Student: The target is ribonuclease H from Cyanobacteriota.

Target sequence: MKITIYCDGSCSGNPGNGGYCAILKSEKFPPKTVNGYDPETTNNRMEIMAALAGLKALKYPCEVEIISDSQYLVNTMSKNWKRKVNMDLWQELDDIAKIHTITWTWVKRNSLPELEQCDRIAKEQSKTVSLAA

Starting nanobody: QGQLVESGGGLVQPGGSLRLSCADAGDTSDVFAMAWYRQAPGKERELVARIFDSGTTKYADFVKGRFTISRDNAKSTLYLQMNSLKPEDTAMYYCARITMEDWTSASYYWGQGTRVTVSA

A model of the two together, with the target as the first chain:
């Protein structure tokens, strides 16, 4: 059984209020959604956080396809692009990726309904921090 | 009362080869993955290799291309081809069948193991 994780991050500024979302799907279980926010962050950090949150929801080693519209995320993990910033998050992602067997797949923005749903949820999360003011 | 039976272990000289087998007589329709683990005396059980129901494989770093996991679905048998064996590969080798229960839990079913000894 392969697990698919659709992930997306959003940020209203650079830096600014951010949100992230991951949707986990398999052929055996109902879909699972994880999400969160960060009041001072960037788009790229939220893209990494979305993948982290999705993978952390799995409590045992899995075969996972991560689907993202972020070339920054996908190419860093699959093509070993140089890492100049966000080293804290990249280390955390490397550590959890060792547990699983992961395929990193890039897709165009707005090409999948699950990613559109992730985008909507991530934006809603970023607004939660704005409303707290 | 296992339905997993390992065989093919034994004594071999360094640099030698062994092929481990694991016969799985049970229903395999729910199998998420099968794996080989090993345990040397006084050490914790550790992953050697895993093969998912898709055929995708994962190896522990210490394997370094020396071992190959494979599965014959027609015979319901898991294999571990072990080449270039070293004394540090000496351990009890266990077959495992893994099923997913939900997003947060999996069940492991273990064989009784087969011993591999690598010494001159």
């Amino acid at each position: 059984m392969k697990i698919t994780i659709y992930c997306d991050g959003s940020c209203s500024g650079n830096p600014g209020n951010g949100g992230y979302c991951a949707i986990l799907k398999s052929e055996k279980f109902p879909p699972k959604t994880v999400n969160g926010y960060d009041p001072e962050t960037t788009n790229n950090r939220m893209e990494i956080m979305a993948a982290l949150a999705g993978l952390k929801a799995l409590k045992y080693p899995c075969e996972v396809e991560i689907i993202s519209d972020s070339q920054y995320l996908v190419n860093t993990m699959s093509k070993n692009w140089k890492r100049k910033v966000n080293m804290d998050l990249w280390q955390e992602l490397d550590d959890i990726a060792k547990i699983h067997t992961i395929t990193w797949t890039w897709v165009k923005r707005n090409s999948l309904p699950e990613l559109e749903q992730c985008d909507r949820i991530a934006k809603e999360q970023s607004k939660t921090v704005s409303l707290a003011a | 009362q296992g339905q997993l039976v390992e065989s093919g272990g034994g004594l071999v000289q360094p640099g030698g080869s062994l092929r481990l087998s694991c016969a799985d007589a049970g229903d395999t329709s729910d199998v998420f993955a099968m794996a080989w683990y090993r345990q040397a005396p006084g050490k914790e059980r550790e992953l050697v290799a895993r093969i998912f129901d898709s055929g995708t494989t994962k190896y522990a770093d210490f394997v370094k291309g020396r071992f190959t996991i494979s599965r014959d679905n027609a015979k319901s048998t898991l294999y571990l081809q072990m080449n270039s064996l070293k004394p540090e590969d000496t351990a009890m080798y266990y077959c495992a069948r893994i099923t997913m229960e939900d997003w947060t839990s999996a069940s492991y079913y273990w064989g009784q193991g087969t011993r591999v000894t690598v010494s001159a």

Tutor: All the structures and binding effects we discuss are computed predictions, not measurements.

Student: The first trial is E101L, in the binder's CDR3 loop. What happens?

Tutor: Glu101 only grazes the target's Phe29. The replacement is expected to enhance affinity, so this design becomes the incumbent, on which the next trial builds. Leucine also just grazes Phe29, leaving the gain unexplained by contacts.

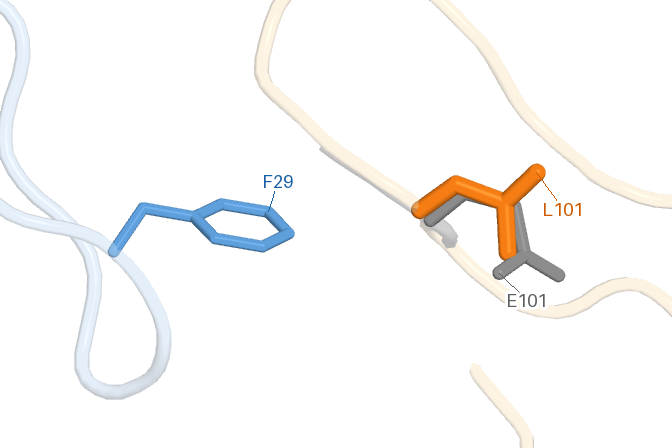
E101L beside target Phe29, with the old side chain in gray, the new one in orange and target residues in blue. In every panel, a dashed line is a polar contact in that particular model; the text counts only contacts that most of the models share.

Student: What about T104W, in the same loop?

Tutor: Thr104 rests against the target's Lys59. The predicted effect is negative. No reliable bound arrangement emerges, so I can only suggest that tryptophan's broad, rigid ring is hard to fit here.

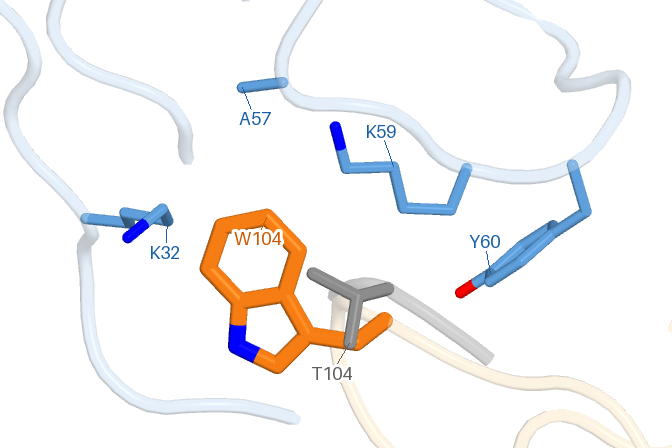
T104W with target Lys32, Ala57, Lys59 and Tyr60.

Student: How does F32V/L101Y fare?

Tutor: Phe32, in CDR1, lies against the target's Met1, Tyr60 and Cys62, while Leu101 brushes its Phe29. The pair scores about level with the incumbent, which stays. Val32 keeps only the Met1 contact, and Tyr101 remains peripheral. Perhaps the phenyl ring's packing adds little, though the replacements could offset each other.

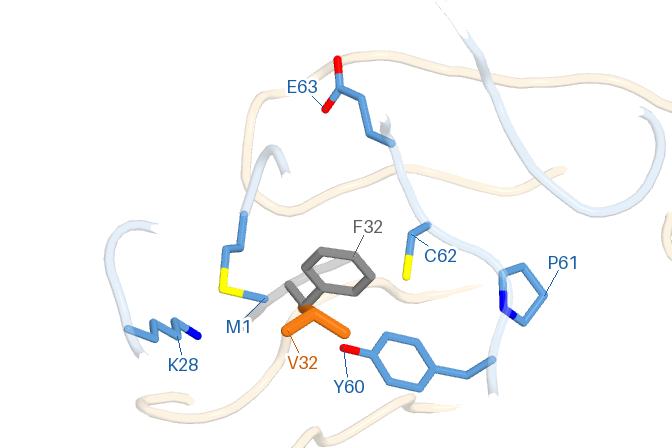
F32V with nearby target residues, including Met1, Tyr60 and Cys62.

Student: And D102L/W103E, in CDR3?

Tutor: Asp102's backbone hydrogen-bonds to target Tyr60. Trp103 nestles among the target's Ile3, Leu24, Lys25, Ser26, Phe29, Lys32 and Leu58, and hydrogen-bonds to the backbone of its Pro30. This trial is expected to reduce affinity sharply, and the binder's placement becomes uncertain. Putting a charge into that largely nonpolar pocket is probably costly, but Leu102 may share the blame.

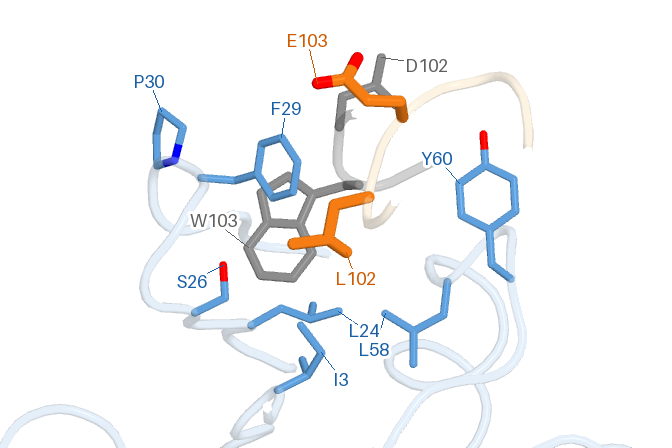
D102L/W103E among target residues including Ile3, Phe29, Leu58 and Tyr60.

Student: What does D53L do in CDR2?

Tutor: Asp53 hydrogen-bonds to the backbone of target Met1, but sits near another negative charge, target Glu63. The replacement is expected to hurt. There is no dependable complex to inspect, but leucine's side chain cannot make that bond, which may matter more than relieving the repulsion.

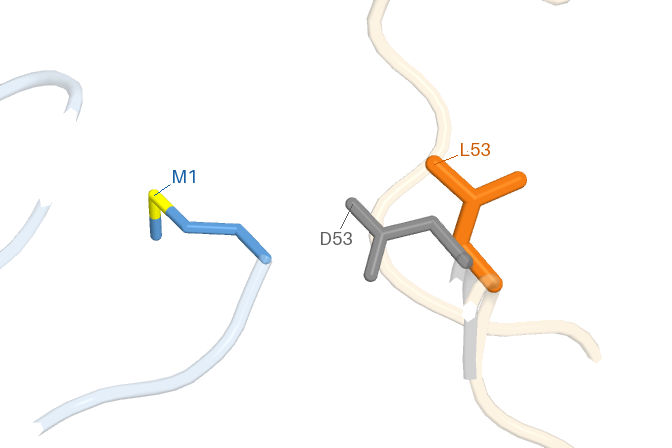
D53L beside target Met1.

Student: Back in CDR3, what comes of A106Y?

Tutor: Ala106 touches the target's Tyr60. Predicted affinity is essentially unchanged, so alanine stays. Tyrosine reaches target Lys59 as well, and Tyr60 gains a hydrogen bond from binder Arg50 and packing from binder Ile98. Extra contacts do not necessarily improve a design.

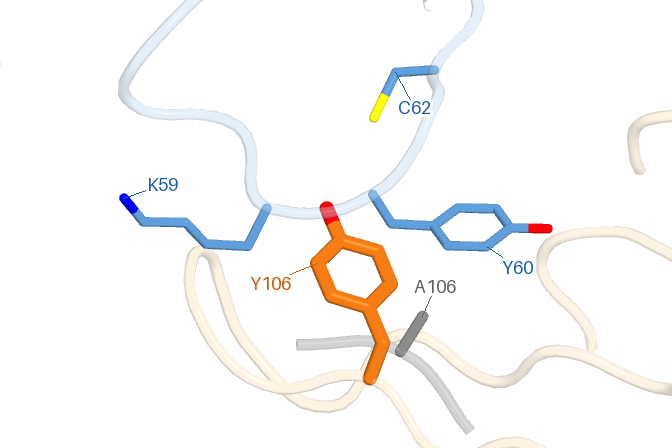
A106Y with target Lys59, Tyr60 and Cys62.

Student: What about D53N/K58R, both in CDR2?

Tutor: Both original residues hydrogen-bond to the target's backbone, Asp53 at Met1 and Lys58 at Lys98 and His100. The variant scores below the incumbent, with no trustworthy binding geometry. These bonds may depend on precise side-chain shape or charge, although I cannot tell which replacement is responsible.

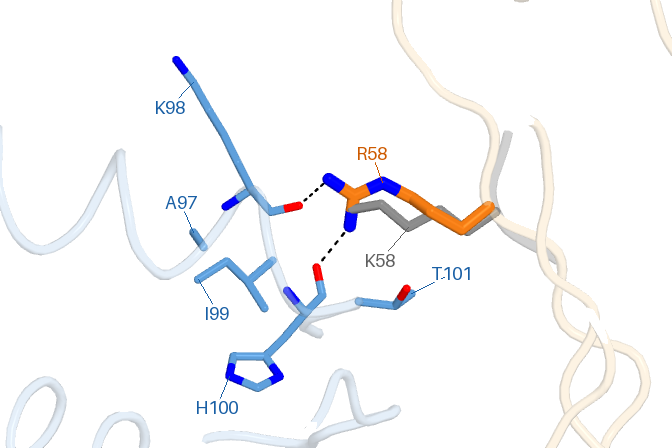
K58R beside the target stretch from Ala97 to Thr101.

Student: And W103A?

Tutor: Trp103 fills the target pocket around Ile3, Phe29 and Leu58. Here the predicted effect is negative. Alanine only skims the pocket, while binder Thr104 leaves target Lys59 for target Lys32, Ala57 and Leu58. That adjustment apparently cannot make up for the missing ring.

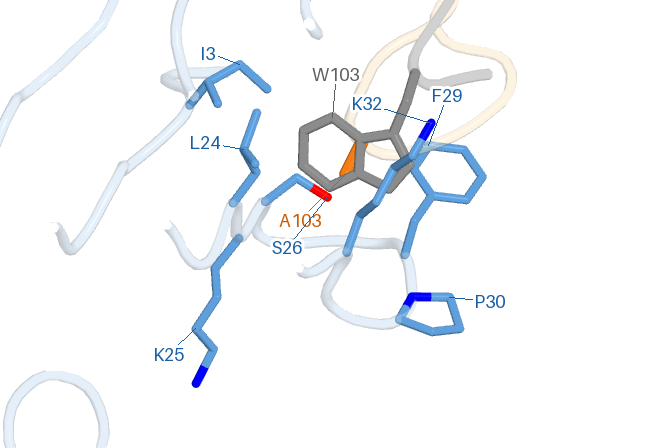
W103A among target residues including Ile3, Leu24, Phe29 and Pro30.

Student: How does S54N compare?

Tutor: Ser54, in CDR2, hydrogen-bonds to the target's Glu63. The variant scores far below the incumbent and cannot be placed on the target with confidence. Asparagine is polar too, but its longer amide probably cannot reproduce the small hydroxyl's bonding geometry.

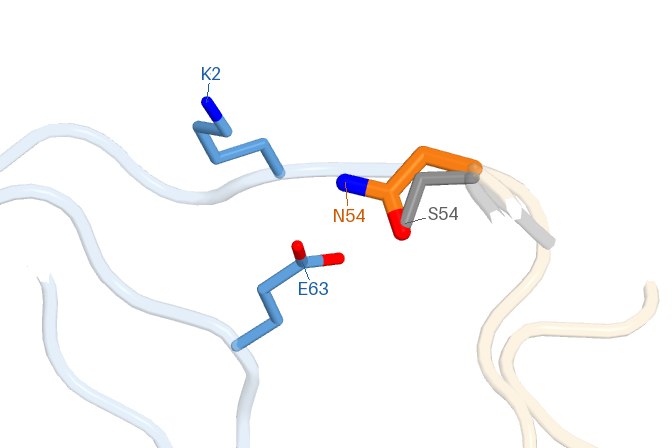
S54N overlaid on the earlier design's pose, with target Lys2 and Glu63.

Student: What happens with T104D?

Tutor: Thr104 leans on target Lys59. The predicted effect is neutral, and the incumbent stands. Aspartate keeps that contact without forming a salt bridge, so a nearby opposite charge seems insufficient by itself.

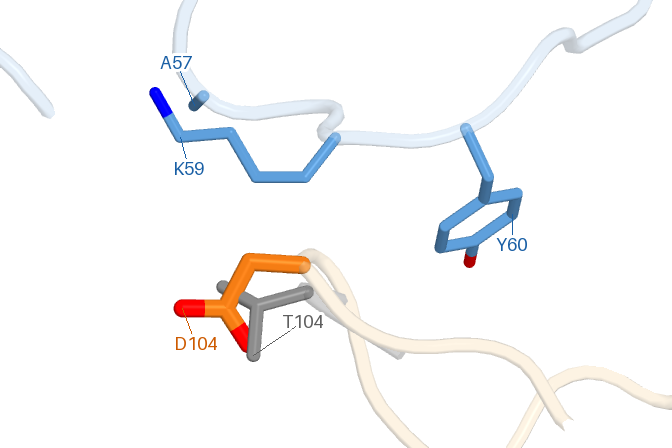
T104D with target Ala57, Lys59 and Tyr60.

Student: And F52K, in CDR2?

Tutor: Phe52 lies across the target's Cys62, Glu63 and Thr101. Lysine is expected to hurt badly, and no convincing complex appears. Although it could in principle pair with Glu63, this surface seems to prefer a flat, nonpolar ring to a flexible, charged chain.

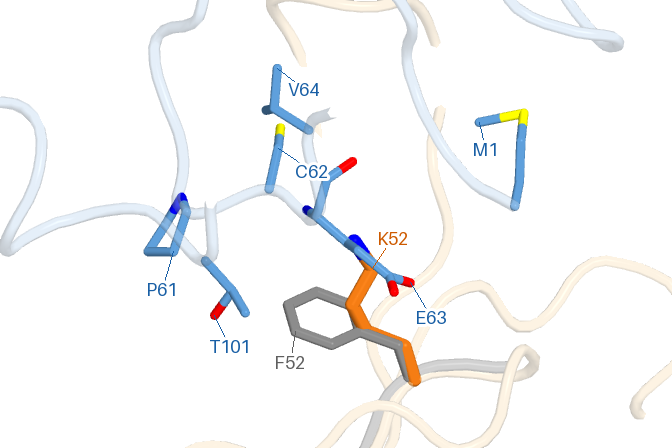
F52K overlaid on the earlier design's pose, near target Cys62, Glu63 and Thr101.

Student: What does F32Y do?

Tutor: Phe32 contacts the target's Met1, Tyr60 and Cys62. This replacement is expected to enhance affinity greatly, and joins E101L in the incumbent. Tyrosine still packs against Met1 and Cys62 and adds a hydrogen bond to the backbone of target Glu63. The added hydroxyl probably anchors a ring that already fits.

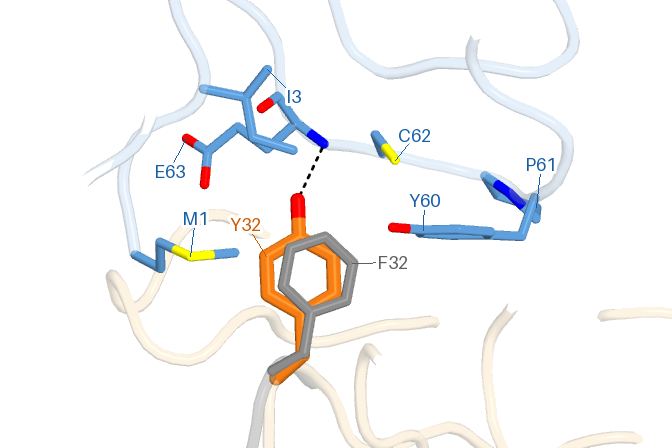
F32Y with target residues including Met1, Tyr60, Cys62 and Glu63.

Student: How about T56P, in CDR2?

Tutor: Thr56 both touches and hydrogen-bonds to target Glu63. The predicted effect is strongly negative. Proline keeps the packing but loses the bond. The missing hydroxyl is a likely cause, and proline's constrained backbone may also strain the loop.

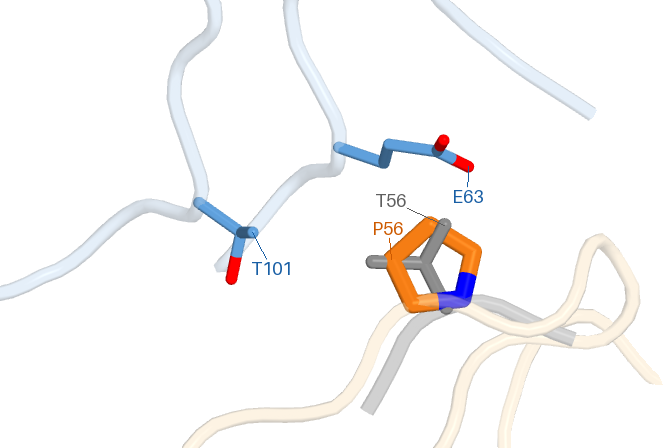
T56P beside target Glu63 and Thr101.

Student: What comes of W103Y/T104M?

Tutor: Trp103 occupies its pocket, bonded to the backbone of target Pro30, and Thr104 meets target Lys59. The pair is expected to help, and both replacements enter the incumbent. Tyr103 preserves the pocket contacts and adds hydrogen bonds to the target's Ser26 side chain and its Ser26 and Phe29 backbone. Met104 spans target Lys32 and Lys59, although binder Asp30 loses a salt bridge to target Lys28. Tyrosine may better satisfy the pocket's polar groups, and flexible methionine may fit where tryptophan seems awkward, but neither can be credited alone.

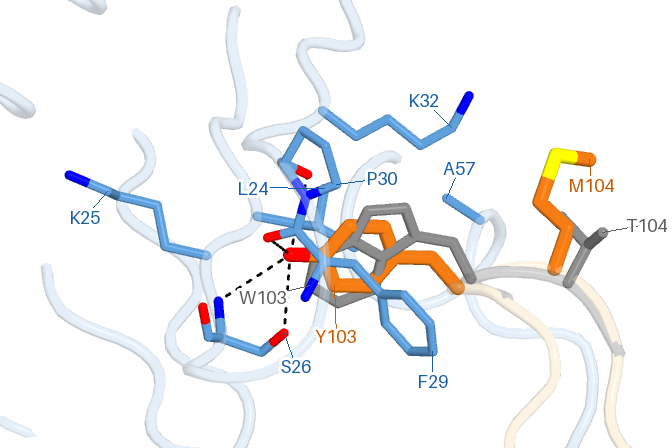
W103Y/T104M with target residues including Ser26, Phe29, Pro30 and Lys32.

Student: And Y32W/L101F?

Tutor: Tyr32 now hydrogen-bonds to the target's backbone at Met1 and Glu63, and rests against its Met1, Tyr60 and Cys62. Leu101 scarcely reaches target Phe29. This variant scores far below the incumbent. Trp32 adds contact with target Ile3 but trades both bonds for one to the backbone of target Pro61, while Phe101 stays marginal. Binder Phe52 gains contact with Pro61, but binder Met100 loses its packing with Ile3 and its backbone bond to target Lys28. The bulkier ring at 32 plausibly disrupts a close fit, though Phe101 could contribute.

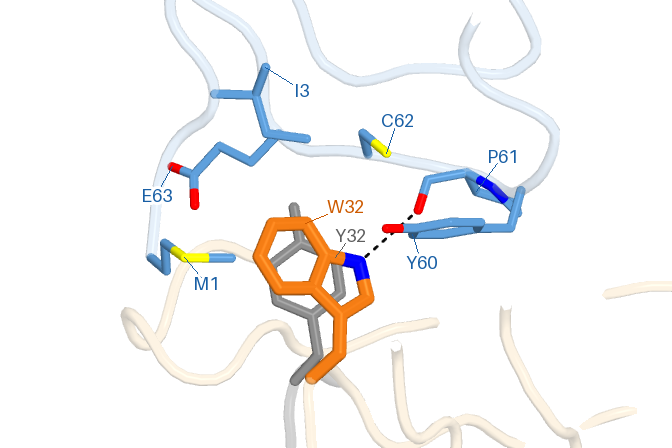
Y32W with target residues including Met1, Ile3, Pro61 and Glu63.

Student: What about S54F?

Tutor: Ser54 offers its hydroxyl to target Glu63. The replacement is expected to reduce affinity. Phenylalanine gives up that hydrogen bond and settles against target Met1. As with asparagine, losing serine's fit to Glu63 seems the likely cost.

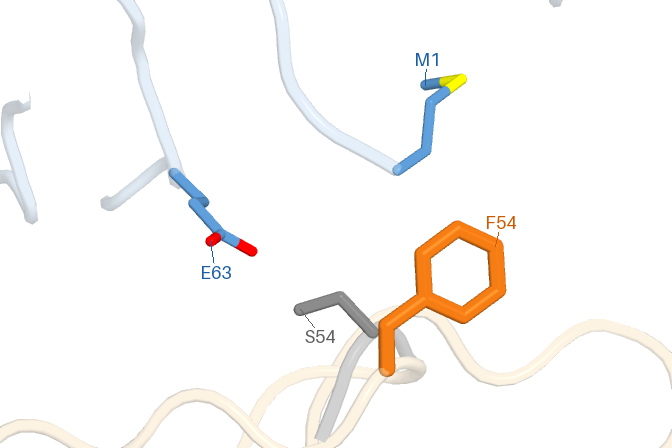
S54F with target Met1 and Glu63.

Student: How does T99N/D102G fare in CDR3?

Tutor: Thr99 has no lasting contact with the target, and Asp102 bonds through its backbone to target Tyr60. The predicted effect is positive, so both replacements are kept. Asn99 likewise makes no steady contact, and Gly102 retains the bond. Binder Ile98 gains packing against target Pro61, while binder Met100 loses its backbone bond to target Lys28. The loop may settle more comfortably, but the contacts give no clear explanation, and the two effects cannot be separated.

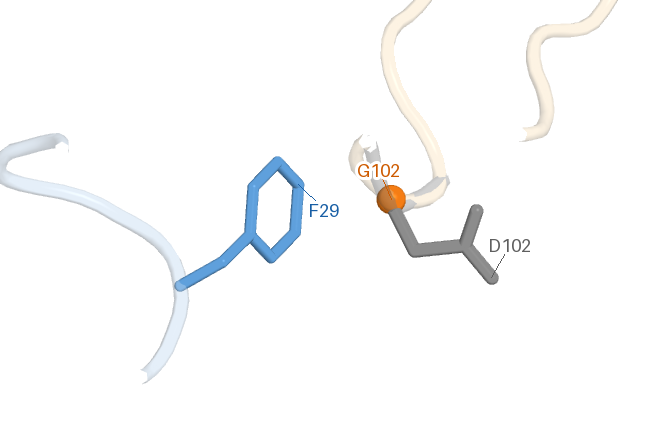
D102G with target Phe29.

Student: Which design is best overall?

Tutor: The one carrying F32Y/T99N/E101L/D102G/W103Y/T104M. Its predicted affinity is far above the starting design's, and its interface is modelled with confidence.

Final sequence: QGQLVESGGGLVQPGGSLRLSCADAGDTSDVYAMAWYRQAPGKERELVARIFDSGTTKYADFVKGRFTISRDNAKSTLYLQMNSLKPEDTAMYYCARINMLGYMSASYYWGQGTRVTVSA

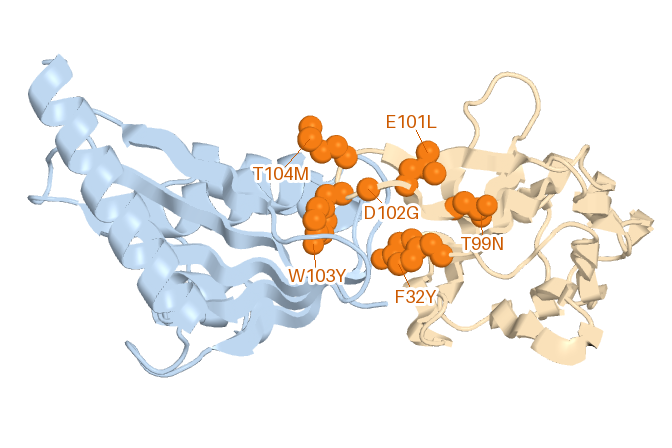
The whole final complex, with the target in pale blue, the binder in pale orange and side chains that differ from the start as orange spheres.

Student: So what does this target want from a binder?

Tutor: The predictions favor aromatic rings that also make hydrogen bonds. Binder Tyr32, the clearest single gain, links to the target's backbone at Met1 and Glu63. Binder Tyr103 fills the pocket around target Ile3, Phe29 and Leu58, with flexible Met104 alongside it on the binder.

In CDR2, they favor keeping Phe52's ring, the small hydroxyl side chains of Ser54 and Thr56 facing target Glu63, and Asp53 bonded to the target's backbone. Binder Lys58 may matter similarly, though it is never changed alone. In CDR3, uncharged Leu101 is preferred to glutamate, and Asn99 with Gly102 is favored as a pair, for unclear reasons.

They argue against shrinking or charging binder position 103, lysine at 52, losing the hydroxyls at 54 or 56, and tryptophan at 104 or, probably, 32. Added bulk looks most promising when it preserves the existing fit and brings a well-placed hydrogen bond.